Designing a nanobody against a LOB domain-containing protein from fabids

Target sequence: MSSGRCAACKYLRRKCPSDCIFSPYFPSNNPQRFAYVHKIYGANNVGKILKQVPVYLRTEAANSMHFEAQCRMEDKIVIS

Starting nanobody, numbered sequentially rather than by an antibody scheme: EVQLVESGGGQVETGGSLRLSCQASGSLDNVLFVAWFRQRPGKEREFVATINSILNAATYGSSVKGRFTISRDNAKSTVYLQMNSLKPEDTAVYYCYARTRDSPSWGQGTQVTVSS

In silico complex, binder last:
């Protein structure tokens, strides 16, 4: 068990640095959240978006990405 | 629930352009993102484009990237899909989709036909 690895770094199979841009927004107890967002946006774009928004908006930005990704992936089921 | 009405569909030659409009009933303030989907003949519905209100960012399906542009006019409660360099493969019914925290909303669709 790699203590302190966030869901993003676990998914990407890499070390989680102490200043990880993903760690505050993709906790290890919700791995599906990052899996959805990665599939739609890609890890590089997620990191870029988070770095470009002010810190106080980053939780909302991550939540928005997760919600959009979840809806886009599930919409094939919902439409019928 | 937000009600959506698409318009702007029609018939156009290969290489041509069309602009689709999706007008929402009321304000888009509670809408987290708006998307366009399409259903090509004999195919399942597929993703075309989104515009995310929080990010002020758009994403596109790989088959339309570089050719289509999604945009938003909050004063008119309208989202647009500018479609350039159209191909016969773009022939489909195009659906607008708006997502609030509570529910999705779908338009009835508008037909786009691209002739050879």
């Amino acid at each position: 068990m790699s203590s302190g690895r966030c869901a993003a770094c676990k998914y990407l199979r890499r070390k989680c640095p102490s200043d990880c841009i993903f760690s505050p927004y993709f906790p290890s107890n919700n791995p599906q959240r990052f899996a959805y967002v990665h599939k739609i946006y890609g890890a590089n774009n997620v990191g870029k978006i988070l770095k470009q928004v002010p810190v106080y908006l980053r939780t909302e930005a991550a939540n928005s990405m997760h919600f959009e990704a979840q809806c886009r992936m599930e919409d094939k089921i919902v439409i019928s | 629930e937000v009600q959506l009405v698409e318009s702007g569909g029609g018939q156009v030659e290969t290489g041509g352009s069309l602009r689709l409009s999706c007008q929402a009933s009321g304000s888009l303030d509670n809408v987290l993102f708006v998307a366009w989907f399409r259903q090509r003949p004999g195919k399942e519905r597929e993703f075309v484009a989104t515009i995310n209100s929080i990010l002020n960012a758009a994403t596109y399906g790989s088959s339309v990237k570089g050719r289509f542009t999604i945009s938003r006019d909050n004063a008119k409660s309208t989202v647009y899909l500018q479609m350039n360099s159209l191909k016969p493969e773009d022939t489909a019914v195009y659906y607008c989709y708006a997502r609030t925290r509570d529910s999705p909303s779908w338009g009835q669709g508008t037909q786009v036909t691209v002739s050879s």

All structures and binding effects described here are computed predictions, not experimental measurements.

1. In the nanobody's CDR2 loop, T59 rests against target Y41 and hydrogen-bonds to target R72. What does the swap T59Q do? The modelled interface deteriorates, and the variant has no reliable placement on the target. Glutamine can also form hydrogen bonds, but it is longer and more flexible, so its polar end may not sit where threonine's hydroxyl does.

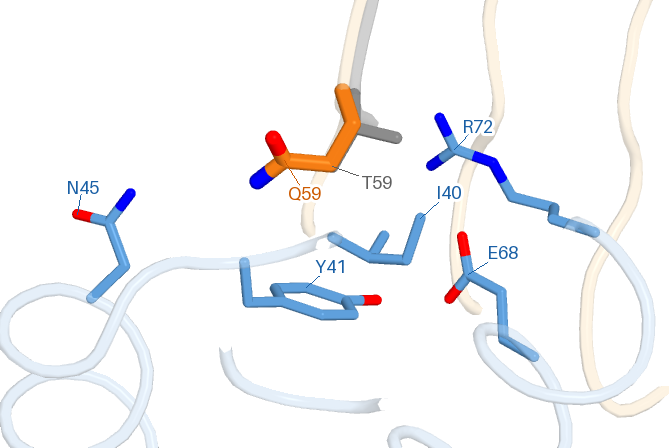
The T59Q swap near target Y41, E68 and R72, with the old side chain in gray, the new one in orange and target residues in blue. These views use one predicted model apiece and draw its polar contacts as dashes; the text counts only contacts that most of the models share.

2. Isoleucine branches close to the backbone, as threonine does. How does T59I fare at the same spot beside target Y41 and R72? Again the modelled interface deteriorates, with no trustworthy arrangement of the complex. Together, these trials suggest that neither polarity nor branching is enough, and that threonine's small size or the position of its hydroxyl matters.

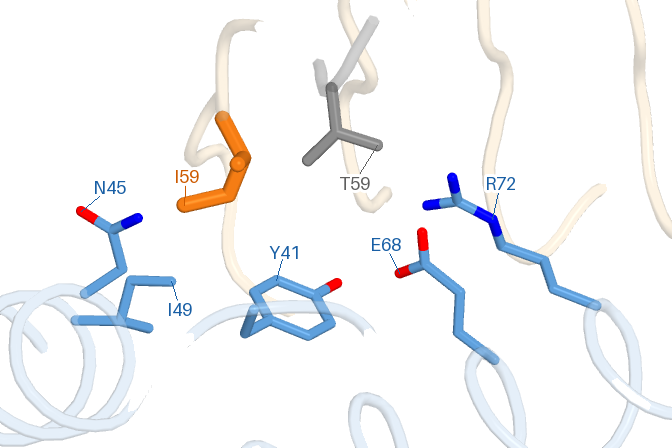
The T59I swap near target Y41, I49 and R72.

3. Also in CDR2, N52 hydrogen-bonds to S64 and E68, which lie a turn apart on a target helix. What follows from N52A? The modelled interface deteriorates sharply, and the nanobody's position becomes uncertain. Alanine's methyl group cannot make these bonds, which probably help hold the loop in register with the helix.

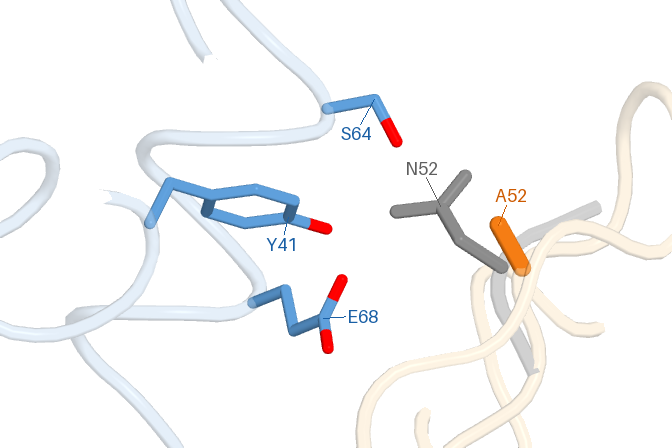
The N52A swap, laid onto the earlier design's pose, with target Y41, S64 and E68.

4. CDR2 residue I54 lies against target E60 and S64. What is the effect of I54P? The modelled interface is about as good as before, so the starting design stays. Proline only grazes S64, and the nanobody shifts. Its F37, F47 and L55 gain contacts with target I77, I79 and S64, respectively, while its T50 loses a hydrogen bond to target E68 and its W106 leaves target I79. The gains and losses may roughly cancel.

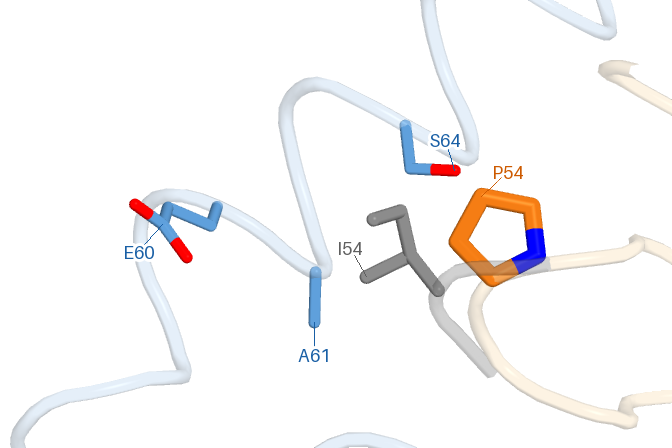
The I54P swap near target E60, A61 and S64.

5. This trial pairs I54V, at the same site against target E60 and S64, with A57T, at a CDR2 position that has no lasting target contact. How does the pair do? The modelled interface improves, and both swaps are carried forward into the best design so far. V54 keeps the old contacts and adds target A61, while T57 still makes no steady contact. The nanobody's T50 and T59 lose their hydrogen bonds to target E68 and R72. The shorter valine may let the loop settle closer to the helix, but neither swap is tested alone, so the credit cannot be assigned.

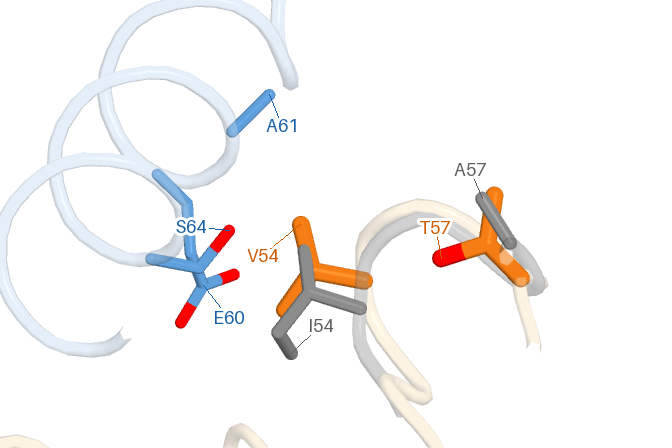
The I54V and A57T swaps, with target E60, A61 and S64.

6. In CDR1, F33 sits against F67, E68 and C71 on the target helix. What happens when F33L replaces its aromatic ring with a smaller aliphatic group? The modelled interface improves greatly, and the swap joins the best design so far. L33 touches the same target residues. Around it, nanobody F47, L55 and T59 gain contacts with target C71, I49 and R72, respectively, while L32 leaves target S64 and L55 leaves target A61. Leucine probably covers this largely nonpolar patch while leaving its neighbours more room to settle.

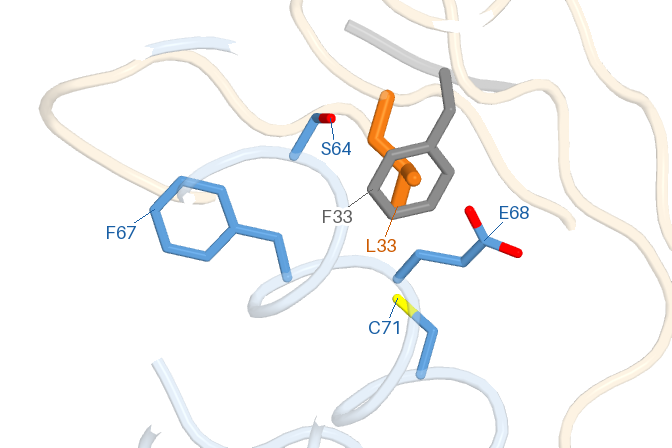
The F33L swap near target S64, F67, E68 and C71.

7. N52 still hydrogen-bonds to target S64 and E68, and R99 in CDR3 leans on target F67. What comes of combining N52F with R99M? The result is a large deterioration of the modelled interface, with no dependable binding position. Phenylalanine brings bulk and lacks the amide that makes those bonds, which could be enough given trial 3. Methionine also removes a positive charge, but its share cannot be separated.

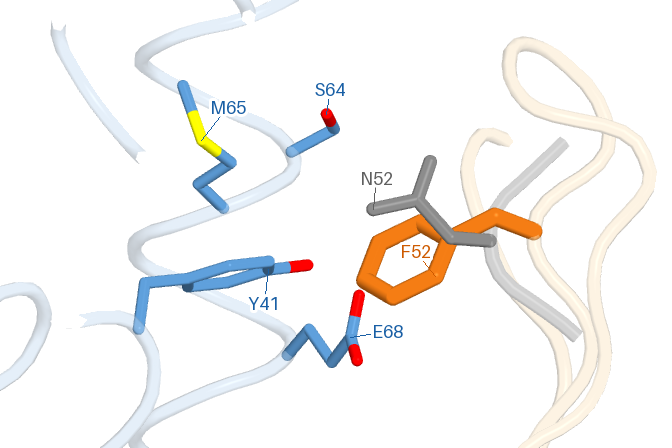
The N52F swap, laid onto the earlier design's pose, with target S64, M65 and E68.

8. N30 in CDR1 makes no persistent target contact, and T100 in CDR3 only brushes target F67. How does the design respond to N30G with T100W? Its modelled interface deteriorates badly, and the model cannot place the nanobody with confidence. The old contacts do little to explain this. Glycine may loosen CDR1, or the large tryptophan may reshape CDR3.

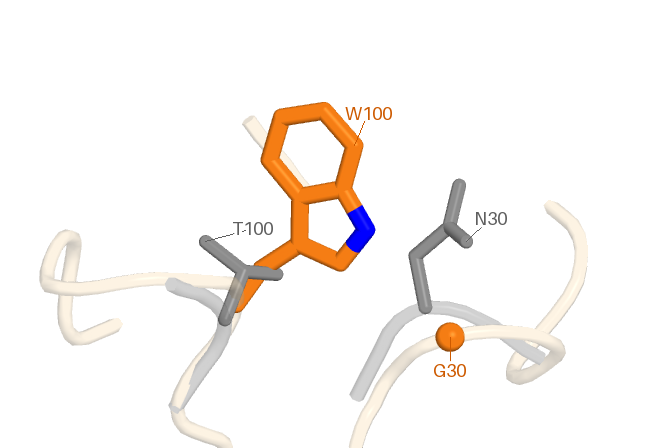
The N30G and T100W swaps, laid onto the earlier design's pose, with no target residue close enough to be drawn.

9. In CDR2, T50 touches target E68, and L55 nestles against target I49 and M65. What do the smaller side chains of T50S and L55A bring? The modelled interface deteriorates markedly. S50 hydrogen-bonds to E68, but A55 reaches only M65, and the nanobody shifts. Its T57 now meets target Y41 and I49 and its R45 meets target I79, while its F37 and F47 leave target C71 and its V54 leaves target A61. Poorer filling of the hydrophobic site at I49 and M65 is a plausible cause, though either swap could contribute. A new hydrogen bond does not guarantee a better design.

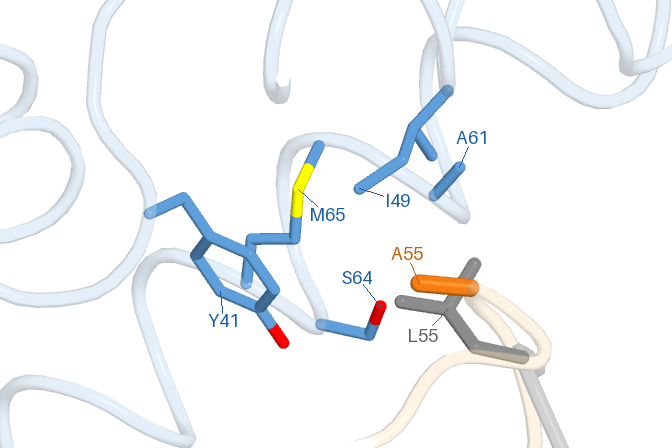
The L55A swap near target Y41, I49, A61 and M65.

10. V34 follows L33 in CDR1 and has no regular contact with the target. Does V34M make a difference? The modelled interface is essentially unchanged in quality, and the swap is not kept. M34 also stays clear of the target, and the only gain is a contact between nanobody E44 and target K76. This side chain probably faces into the nanobody's own fold, which seems to accommodate either residue.

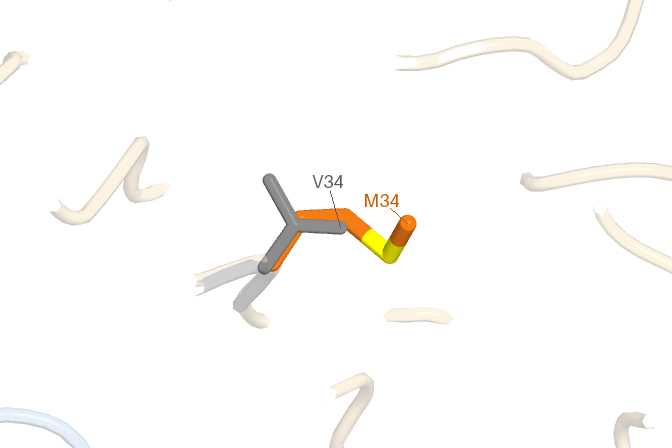
The V34M swap, with no target residue close enough to be drawn.

11. CDR1 residue L32 rests on target F67. How does its isomer perform in L32I? Here the modelled interface deteriorates. I32 keeps F67 and adds target S64, and nanobody L55 regains target A61. However, nanobody F47 and T59 lose their contacts with target C71 and R72, and the salt bridge from nanobody R101 to target E60 disappears. Branching nearer the backbone may nudge the nanobody enough to cost contacts well away from the swap.

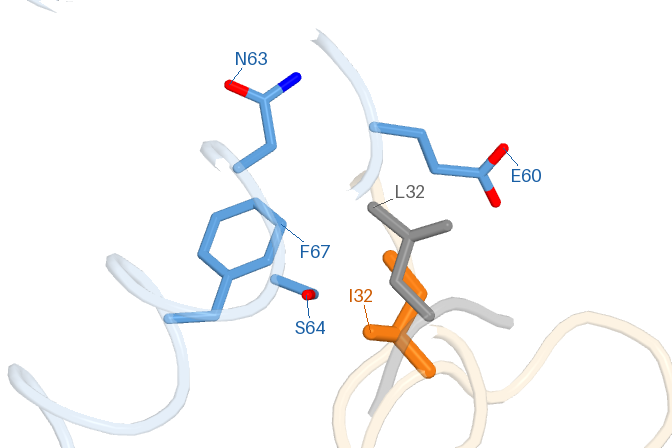
The L32I swap near target E60, N63, S64 and F67.

12. L33 covers target F67, E68 and C71, and Y97 in CDR3 also touches C71. What results from L33P together with Y97D? The modelled interface deteriorates severely, leaving no credible placement for the nanobody. Proline constrains the backbone and has less reach than leucine, while aspartate replaces an aromatic ring with a negative charge near an already acidic helix. Either could spoil the packing around C71.

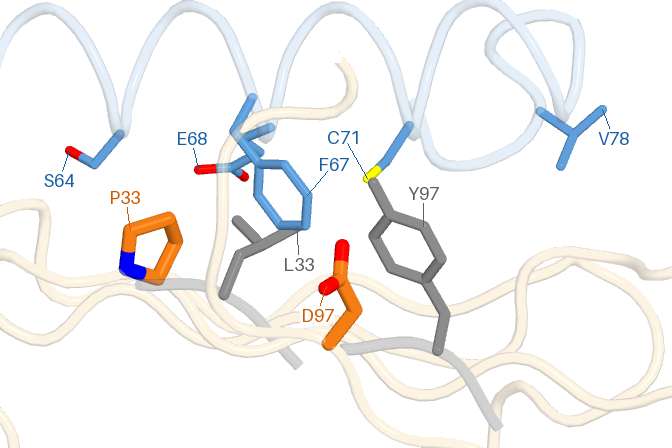
The L33P and Y97D swaps near target F67, E68 and C71.

13. T50 lies against target E68, and N52 hydrogen-bonds to both that residue and target S64. How do T50I and N52D work together? They bring a steep deterioration in the modelled interface, and the complex is no longer predicted with confidence. Aspartate has nearly the shape of asparagine, but it lacks the hydrogen-bond donor and would probably repel E68. Isoleucine adds nonpolar bulk beside the same carboxylate, so it may share the blame.

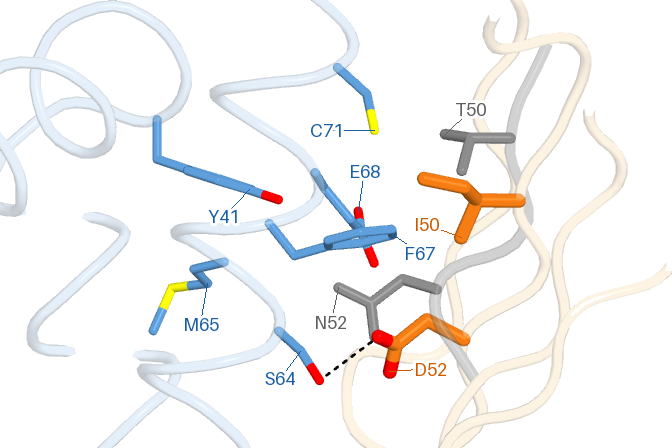
The T50I and N52D swaps near target S64, M65, F67 and E68.

14. Leucine is close to asparagine in size but nonpolar. What does N52L alone do at the site bonded to target S64 and E68? The modelled interface deteriorates greatly, and no clear binding position emerges. Since neither the small alanine nor the similarly sized leucine can stand in, the amide's hydrogen bonding is probably what this position contributes.

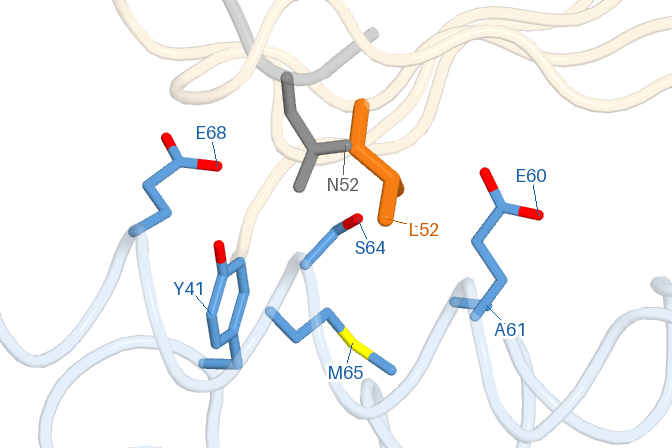
The N52L swap near target Y41, S64, M65 and E68.

15. In the best design so far, T59 touches target R72 without hydrogen-bonding to it. How does T59I fare in this setting? The modelled interface deteriorates, this time by a wide margin, and the nanobody's placement is unresolved. A lost bond to R72 therefore cannot be the whole explanation at this position. Glutamine and isoleucine are both larger than threonine, so limited room is a reading that fits every swap tried here.

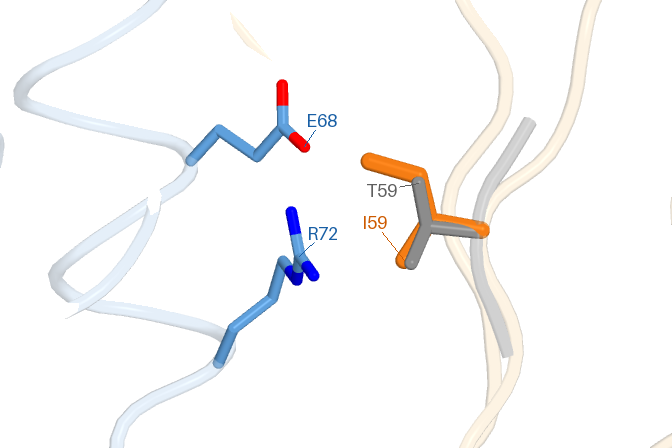
The T59I swap, laid onto the earlier design's pose, with target E68 and R72.

16. R101 in CDR3 forms a salt bridge with target E60. What is the consequence of R101W? A large deterioration in the modelled interface follows, with no convincing docked arrangement. Tryptophan offers a broad surface but no positive charge to pair with glutamate, and its rigid ring may fit poorly where a flexible arginine lay.

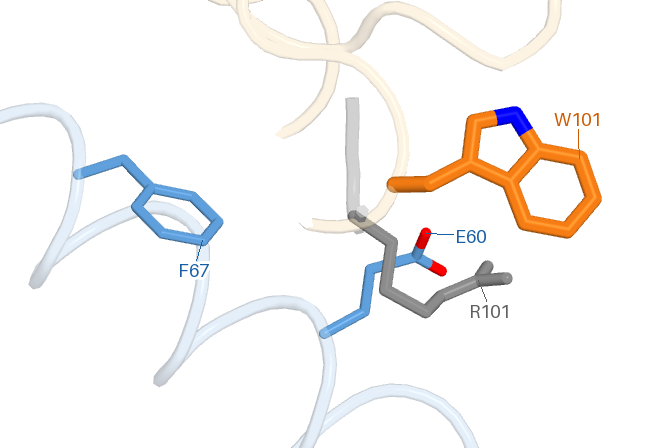
The R101W swap, laid onto the earlier design's pose, with target E60 and F67.

17. N52 bonds to target S64 and E68, while P104 in CDR3 touches S80 at the end of the target chain. What happens when N52L is paired with P104L? The modelled interface deteriorates heavily, and the binding position is left in doubt. N52L does this by itself, so the trial says little about P104L except that it does not make up for the lost amide.

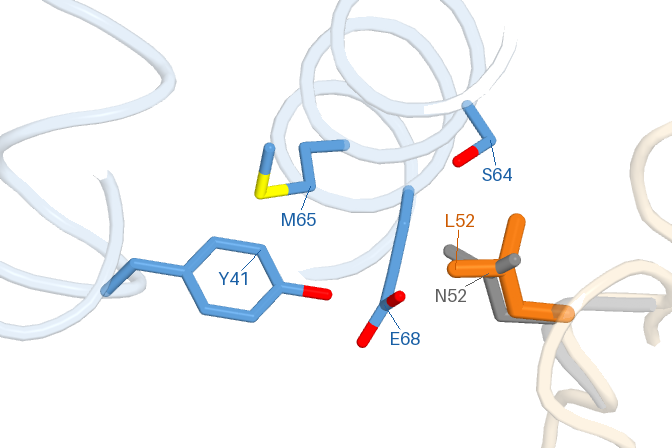
The N52L swap, laid onto the earlier design's pose, with target S64, M65 and E68.

18. L32 contacts target F67, and L55 contacts target I49 and M65. What do aromatic rings at both sites, L32F and L55F, achieve? The modelled interface deteriorates drastically, and the model finds no secure fit. Both sites remain hydrophobic, so size or shape is the likelier problem. A ring may crowd either site, and the trial cannot show which.

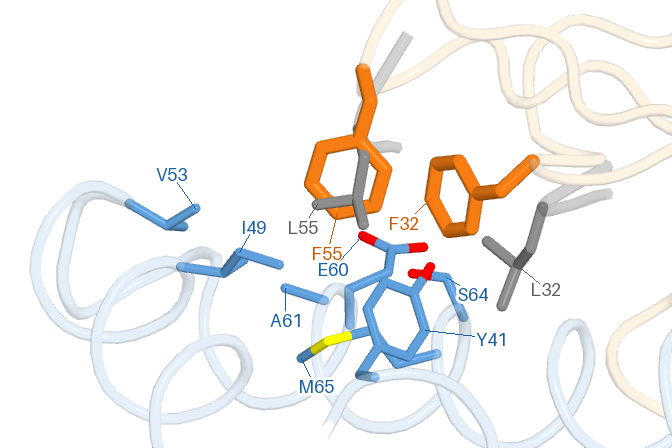
The L32F and L55F swaps, laid onto the earlier design's pose, with target I49, A61, S64 and M65.

19. With N52 hydrogen-bonded to target S64 and E68, and R101 paired with target E60, what do N52L and R101L yield? The modelled interface deteriorates sharply, with the nanobody's position undetermined. Leucine can supply neither the hydrogen bonds nor the salt bridge. Because N52L alone is so damaging, the separate cost of R101L remains unknown.

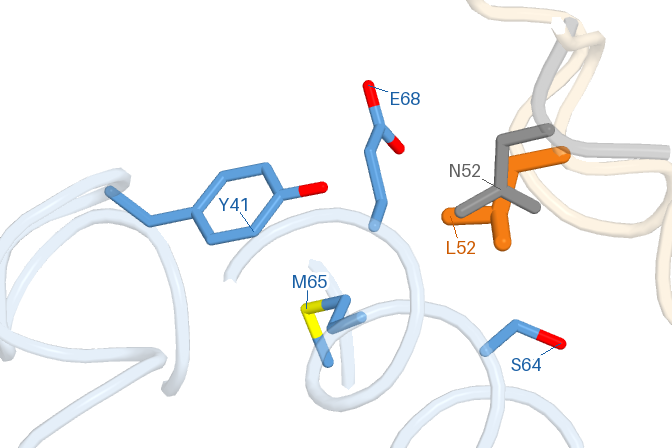
The N52L swap, laid onto the earlier design's pose, with target Y41, S64, M65 and E68.

The best design overall comes from trial 6 and carries F33L, I54V and A57T. Its modelled interface is greatly improved over the start and is predicted with confidence.

Final nanobody sequence: EVQLVESGGGQVETGGSLRLSCQASGSLDNVLLVAWFRQRPGKEREFVATINSVLNTATYGSSVKGRFTISRDNAKSTVYLQMNSLKPEDTAVYYCYARTRDSPSWGQGTQVTVSS

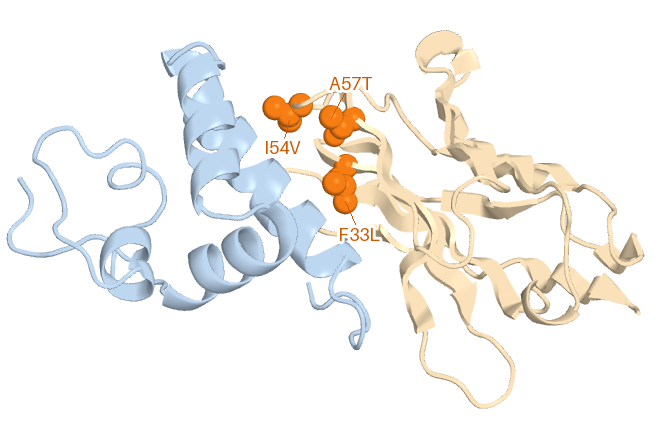
The whole final complex, with the target in pale blue, the nanobody in pale orange and the side chains that differ from the start as orange spheres.

The predictions favor a nanobody that follows the target helix from E60 to R72 with closely fitting side chains of modest size. On the polar side, they favor asparagine at nanobody position 52 to bond with target S64 and E68, arginine at 101 to pair with target E60, and the small threonine at 59 beside target R72.

For packing, they favor leucine over phenylalanine at nanobody position 33, against target F67, E68 and C71, and leucine over isoleucine at 32, against target F67. Leucine at 55, against target I49 and M65, and valine at 54, against target E60, A61 and S64, also suit the model, although the evidence for both comes from paired swaps. Nanobody F37, F47 and Y97 gather around target C71, with T50 against target E68 and R99 against target F67, but their individual importance is not established.

The predictions argue against removing the amide at nanobody position 52, enlarging 59 or trading the charge at 101 for a bulky ring. Less directly, they warn against shrinking 55 or putting aromatic rings at 32 and 55. Extra hydrophobic bulk brings no predicted gain in any of these trials.